Q: How does a small protein grip a surface where acidic side chains lie beside exposed hydrophobic ones? That is the problem at this site on a molybdenum ABC transporter ATP-binding protein from Alcaligenaceae.

The target is: MESTTPALAIAALVHESAEYADEFLYAFIQDLQAQDKNILGVIQAHPEVSFAYGSQMGIVDLSTGAYLSIAQDLGKHNTSCCLDAEAVSNASTILQAARMQSPDLLIVNRFGKLEAEGDGFADEMLEIMSEGTPMLTVVAERFLPQWREFTGGLATEIAPDSAALHQWYDQAVTKQPNA

The starting 70-residue minibinder is: MSEAERILAEAQALLERIPPDHPLRYDLQILIIKAQYFANQARRNGGNRPETPAERAFAERFEEVLRALQ

A model of the two together, with the target as the first chain:
Amino acid sequence: MESTTPALAIAALVHESAEYADEFLYAFIQDLQAQDKNILGVIQAHPEVSFAYGSQMGIVDLSTGAYLSIAQDLGKHNTSCCLDAEAVSNASTILQAARMQSPDLLIVNRFGKLEAEGDGFADEMLEIMSEGTPMLTVVAERFLPQWREFTGGLATEIAPDSAALHQWYDQAVTKQPNA
Amino acid sequence: MSEAERILAEAQALLERIPPDHPLRYDLQILIIKAQYFANQARRNGGNRPETPAERAFAERFEEVLRALQ
């Protein structure tokens, strides 16, 4: 039995605006689920664009559809930032469990500031890549240099476009029909 | 210099020497990614700390790949 294939099943949905990217991500996940694909992992829900996952901000576990944790409510205008350490730990646990199930695609809600510094979901992403599990995450343009370094240039970068997402999935993920 | 930094340098040199279609090329590329990650962690922690289980698995995987390439 040869080693499993490849980092080519790793992609980032690249955005200038998180809401636009997440709309395409949510629709893409729903399309794959309608095709009976096993999509696991975590997404971040936003009040403005979380139509499929409710109207409250939070982390959603794709295996159950449930909210798991809410970003901090500090009252400051720091809404783009941050899951606190507990929220990150909860999402990491979901990703660990999902990784063990060999899903058709594993969603990691983002690669951002924490991951660029070697924190947040960075450990889980490394393990997903090592195991060859197909992975899709979301990356702000400003973090692309760090993302490219983190993935060694192995990942596909996808603009917010439904056809591009499906094309990537079909080419990178469904290539292995013989098992 | 950390063990991860040594492995990074060795893995990068090996990557340049193997064919682009080598069956272990992806494995080596992942090791380079992990080596950079662990090297960064070692620099942040200021040196001598206990090896984590993930670092041990990484170093063992590198030795396995190195042997397979020799």

A: Covering hydrophobic groups is generally favorable, but a carboxylate that loses its water needs a polar partner. The starting design, our first parent, has no reliable placement on the target. All structures and binding changes here are computed predictions, not measurements.

Q: In the binder, does serine in place of Pro23, with aspartate in place of Tyr26 and phenylalanine in place of Gln29, help or hurt?

A: It is predicted to hurt. Position 23 is in a loop and the others are on helix 2, but neither design docks convincingly, so contacts cannot explain why.

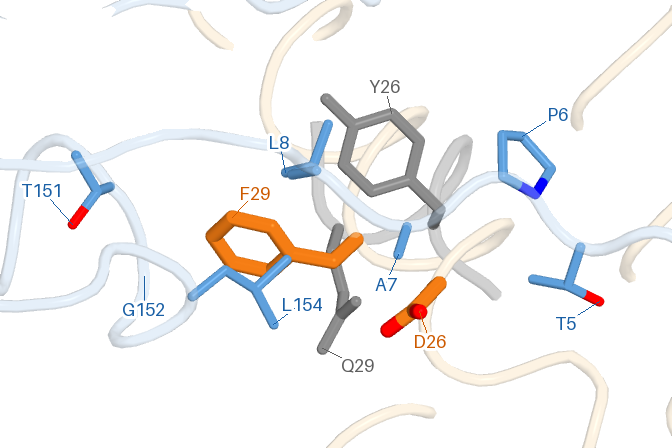
Aspartate in place of Tyr26 and phenylalanine in place of Gln29 near target Thr5 and Leu8, with old side chains gray, new ones orange and target residues blue. The close-ups each come from a single predicted structure, whose polar contacts are dashed; the discussion ignores those that don't recur across predictions.

Q: Is binding better with tryptophan in place of Ile30 and arginine in place of Tyr37, or not?

A: No, predicted binding is worse. These helix 2 mutations leave the binder's position just as uncertain.

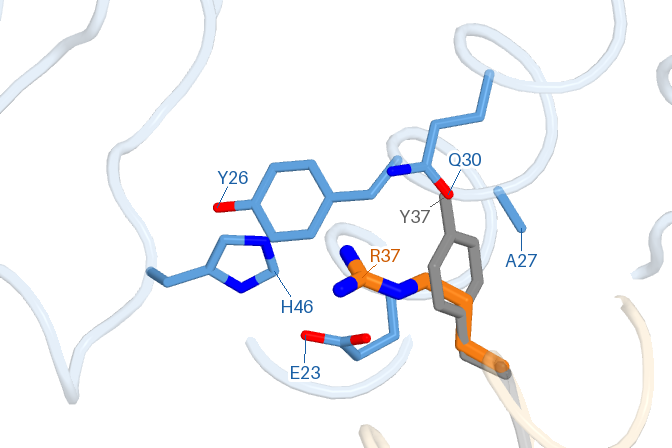
Arginine in place of Tyr37 near target Glu23 and Tyr26, with the parent overlaid on the mutant's pose.

Q: Would alanine in place of Ile33 and tyrosine in place of Gln41 disrupt binding?

A: Yes, modelled binding weakens. Helix 2 loses bulk at one spot and gains a ring at another, still without a trustworthy interface to interpret.

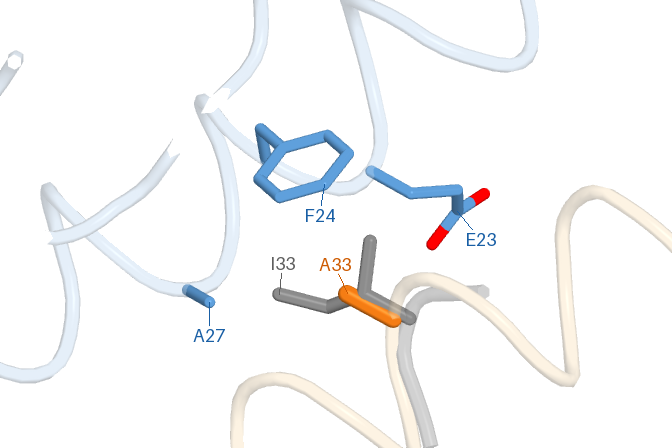
Alanine in place of Ile33 near target Phe24 and Ala27, with the parent overlaid on the mutant's pose.

Q: True or false: glutamate in place of Tyr26, with valine in place of both Ile33 and Tyr37, would cost some binding.

A: True, a loss is predicted. Helix 2 sheds two aromatic rings, but the docking remains too doubtful to suggest a cause. The starting design stays the parent.

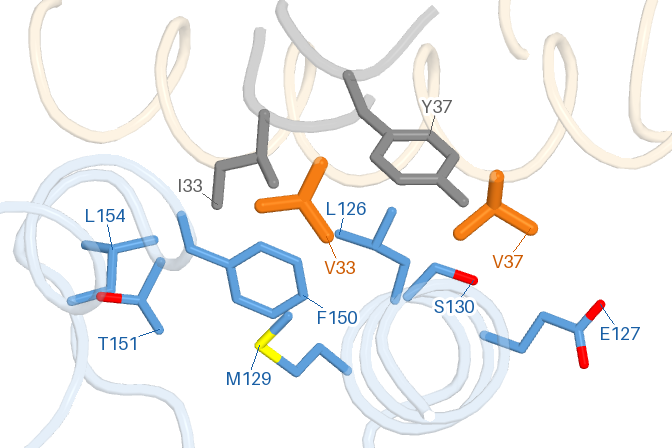
Valine in place of Ile33 and Tyr37 near target Leu126, Met129 and Phe150.

Q: Do tyrosine in place of Phe38 and arginine in place of Gln41 help or hurt?

A: They help greatly in the prediction, and helix 2 now has a definite seat. Binder Tyr38 rests against target Leu126, while Arg41 forms a salt bridge with target Asp123 and hydrogen-bonds to the backbone of Gly118. Arginine brings a positive charge that glutamine lacks, which plausibly suits this acidic spot, though the two mutations cannot be separated. This mutant becomes the parent.

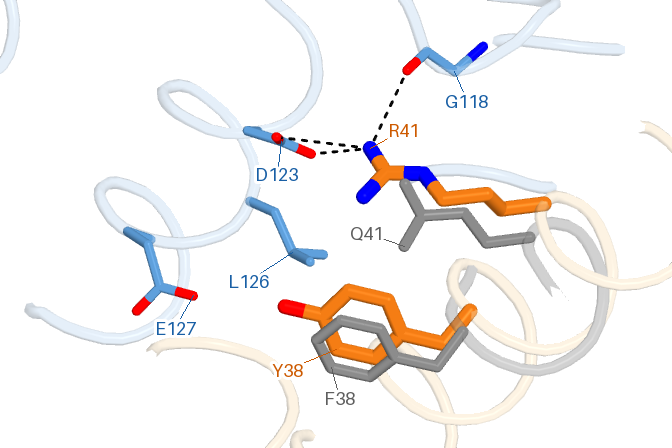
Arginine in place of Gln41 and tyrosine in place of Phe38 near target Gly118, Asp123 and Leu126.

Q: Is binding better after arginine in place of Tyr26 and alanine in place of Ile30?

A: No, it is computed to be far worse, and the placement becomes uncertain. In the parent, Tyr26 grazes target Ala7, Leu8 and Met129, and Ile30 lies against target Ser130. Alanine may be too short to fill that space, and arginine may fit poorly beside nonpolar neighbors.

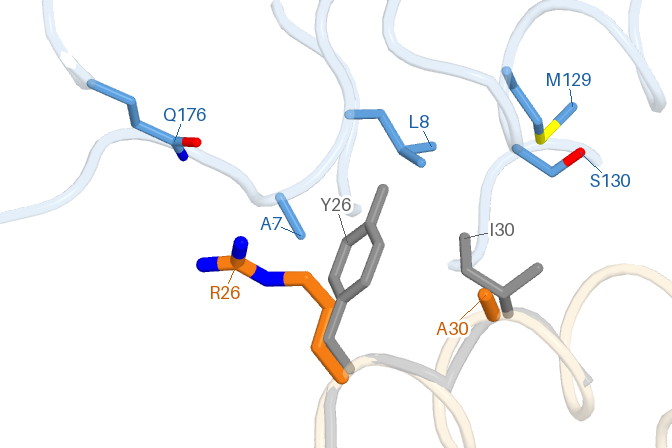
Arginine in place of Tyr26 and alanine in place of Ile30 near target Leu8, Met129 and Ser130, with the mutant overlaid on the parent's pose.

Q: Would methionine in place of both Ile30 and Lys34, with glutamate in place of Tyr37, disrupt binding?

A: Yes, severely, by prediction, and no dependable docking remains. The parent's Lys34 touches target Leu126 and pairs with Glu127. Its Tyr37 covers target Gly118, Ala122, Asp123, Leu126 and Phe150, hydrogen-bonding to Gly118 and Asp123. Removing a positive charge and adding a negative one near these acids is a likely cause.

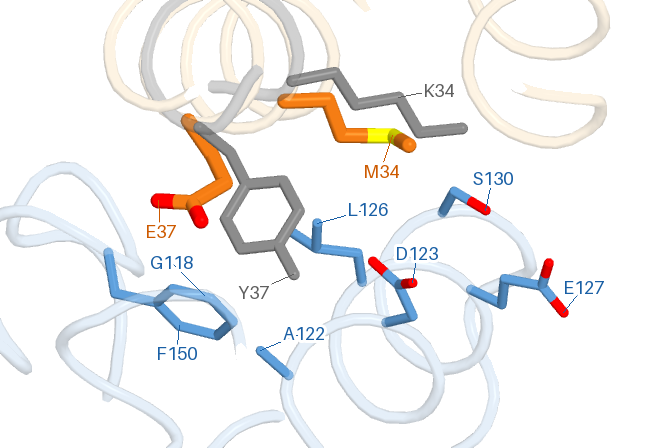
Glutamate in place of Tyr37 and methionine in place of Lys34 near target Asp123, Leu126 and Glu127.

Q: True or false: tyrosine in place of Gln36, histidine in place of Arg44 and alanine in place of Arg49 would cost binding.

A: True, the expected loss is large, and the binder again lacks a settled position. In the parent, Gln36 meets target Glu149, Arg44 hydrogen-bonds to the backbone of target Glu117, and loop residue Arg49 brushes target Asp119. Losing both arginines probably spoils the charge match.

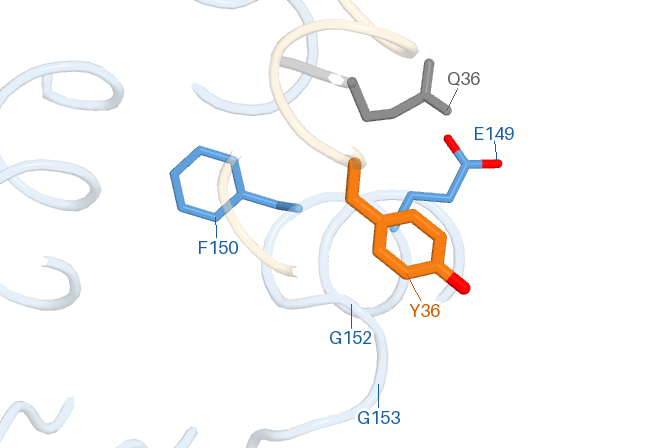
Tyrosine in place of Gln36 near target Glu149 and Phe150.

Q: Do histidine in place of the binder's Leu8 and asparagine in place of Tyr37 help or hurt?

A: They help predicted binding, giving a new parent. Position 8, on helix 1, has no lasting target contact either way. Asn37 gives up tyrosine's bonds to target Gly118 and Asp123, stays against Leu126 and Phe150, and hydrogen-bonds to the Phe150 backbone. Binder Ile30 now reaches target Met129, so the smaller amide may let the helix settle better.

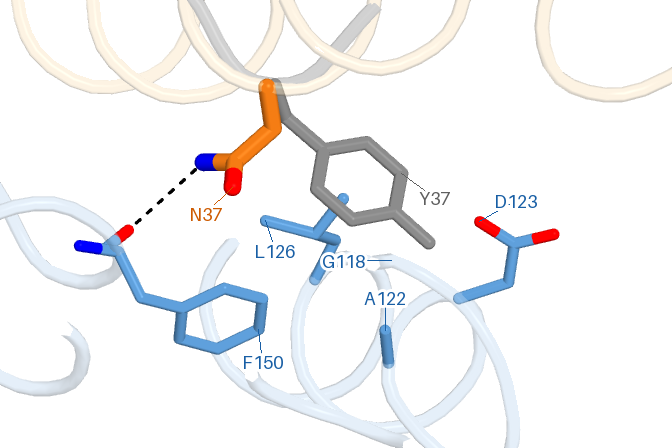
Asparagine in place of Tyr37 near target Asp123, Leu126 and Phe150.

Q: With valine in place of Ile18, methionine in place of Ile30 and glycine in place of Ala39, is binding better, or not?

A: Better, yes, as modelled, and all three carry forward. Positions 18 and 39 stay off the interface. Met30 keeps target Met129 and Ser130 and adds Leu8, perhaps because its longer, flexible chain reaches farther. Elsewhere, binder Arg49 gains a hydrogen bond to the target's Gly118 backbone, and target Asp123 gains a hydrogen bond from binder Thr52 and contact with Ala54. The earlier loss involving Met30 thus probably reflects its companion mutations.

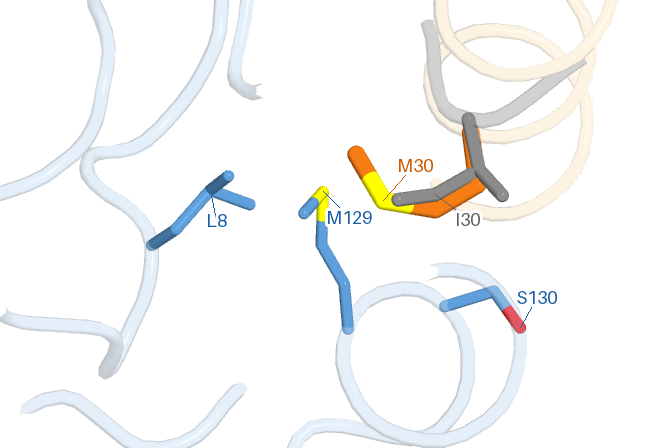
Methionine in place of Ile30 near target Leu8, Met129 and Ser130.

Q: Would arginine in place of Glu10 and leucine in place of Gln29 disrupt binding?

A: Yes, predicted binding falls sharply. Position 10 makes no steady target contact, but Gln29 hydrogen-bonds to target Thr5, which the nonpolar leucine only skims. The new hydrogen bonds from binder Arg49 and Thr52 also vanish, suggesting an effect across the interface.

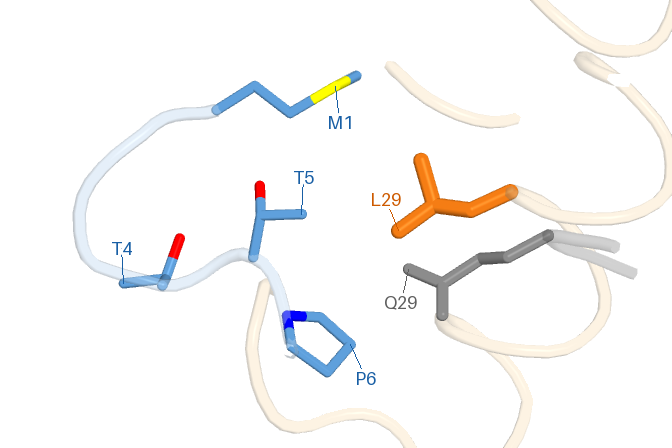
Leucine in place of Gln29 near target Thr5 and Pro6.

Q: True or false: serine in place of Ala11 and proline in place of Ala54 would cost binding.

A: False; computed binding is about the same. Position 11 stays off the target. On helix 3, Pro54 keeps alanine's contact with target Asp123 and adds Glu127. Extra packing appears elsewhere too, without evident benefit, so the parent stays.

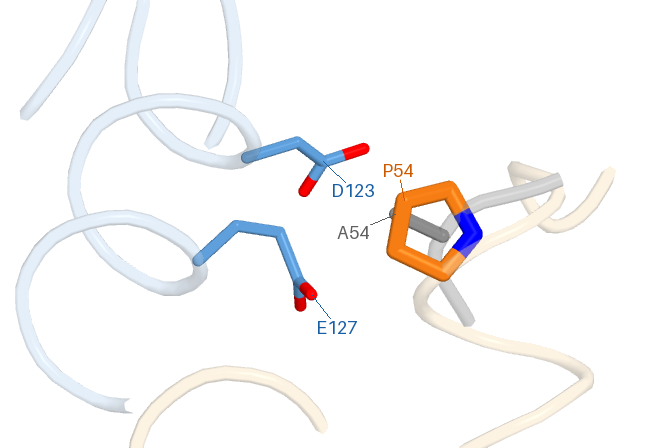
Proline in place of Ala54 near target Asp123 and Glu127.

Q: Does leucine in place of Gln29, with glutamine in place of Arg41, help or hurt?

A: It hurts badly in the prediction. Leu29 trades the bond to target Thr5 for contact with Pro6. Neutral Gln41 loses the salt bridge to target Asp123 and hardly reaches Gly118. Binder Lys34 also leaves target Leu126, and binder Arg49 and Thr52 lose their hydrogen bonds. Either mutation could be responsible.

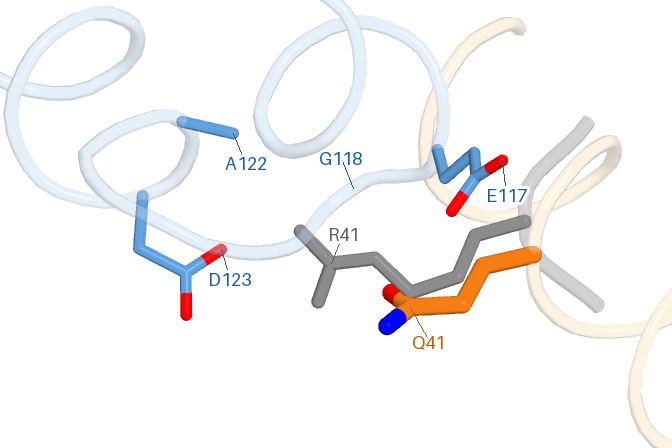
Glutamine in place of Arg41 near target Gly118 and Asp123.

Q: Is binding better with isoleucine in place of Met30, glutamine in place of Arg41 and serine in place of Thr52?

A: No, it is predicted to be much worse. Ile30 retains only target Ser130. Gln41 hydrogen-bonds to target Asp123 but cannot offset its charge, and loop residue Ser52 lets go of that aspartate. Binder Arg49 also loses its salt bridge to target Asp119. Poorer packing and charge pairing may both contribute.

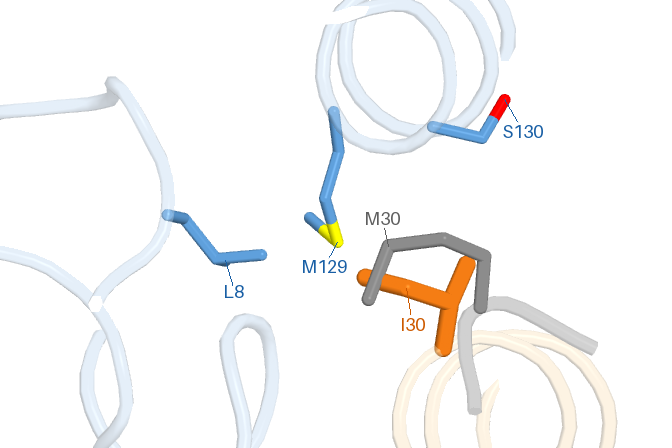
Isoleucine in place of Met30 near target Leu8, Met129 and Ser130.

Q: Would histidine in place of Tyr26, leucine in place of Gln36 and arginine in place of Ala57 disrupt binding?

A: No, they enhance predicted binding and are kept. Arg57, on helix 3, forms a salt bridge with target Glu127 where alanine has no steady contact. His26 merely grazes target Leu8, giving up tyrosine's contacts with Pro6, Pro177 and the Met129 backbone. Position 36 still just brushes target Glu149, and binder Asn40 and Arg49 lose hydrogen bonds. The new charge pair may outweigh those losses.

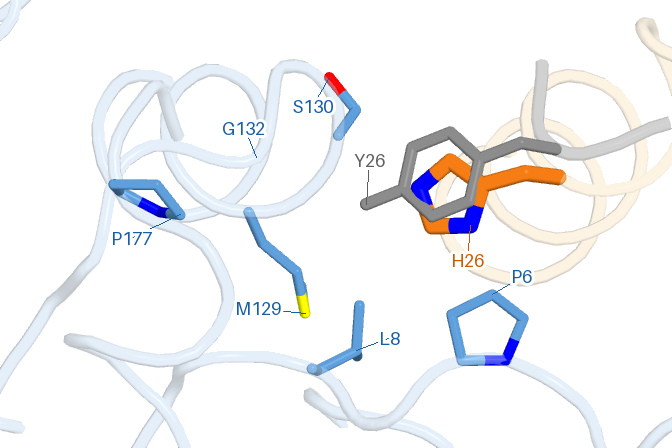
Histidine in place of Tyr26 near target Pro6, Leu8 and Met129.

Q: Which design comes out best overall?

A: That last mutant, which has a confidently modelled interface and far better predicted binding than the start: MSEAERIHAEAQALLERVPPDHPLRHDLQMLIIKALNYGNRARRNGGNRPETPAERRFAERFEEVLRALQ

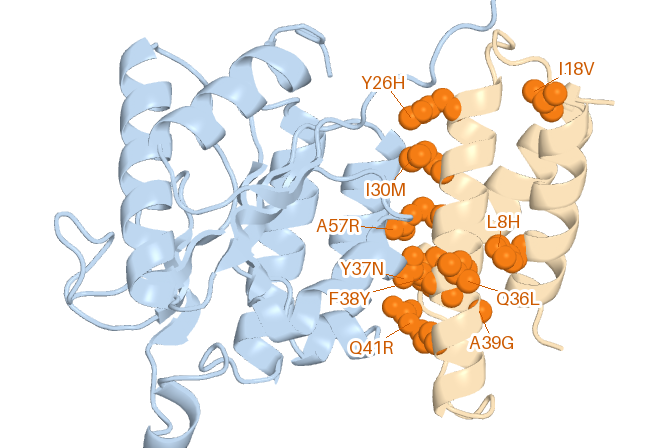
The final complex, with the target pale blue, the binder pale orange and side chains that differ from the start as orange spheres.

Q: What does this target want from a binder?

A: The predictions favor a helix laid across the hydrophobic patch, with positive charges meeting the surrounding acids. Binder Met30 and Ile33 supply nonpolar bulk around target Met129. Tyr38 and the compact Asn37 cover target Leu126 while hydrogen-bonding to Asp123 and the Phe150 backbone, respectively. Binder Arg41, aided by Thr52, engages target Asp123; Lys34 and Arg57 pair with target Glu127; Arg49 pairs with target Asp119; and Arg44 holds the target's Glu117 backbone.

They disfavor stripping those positive charges, glutamate at binder position 37, alanine at 30 and leucine in place of the polar Gln29. Since every mutant combines mutations, each preference remains an inference.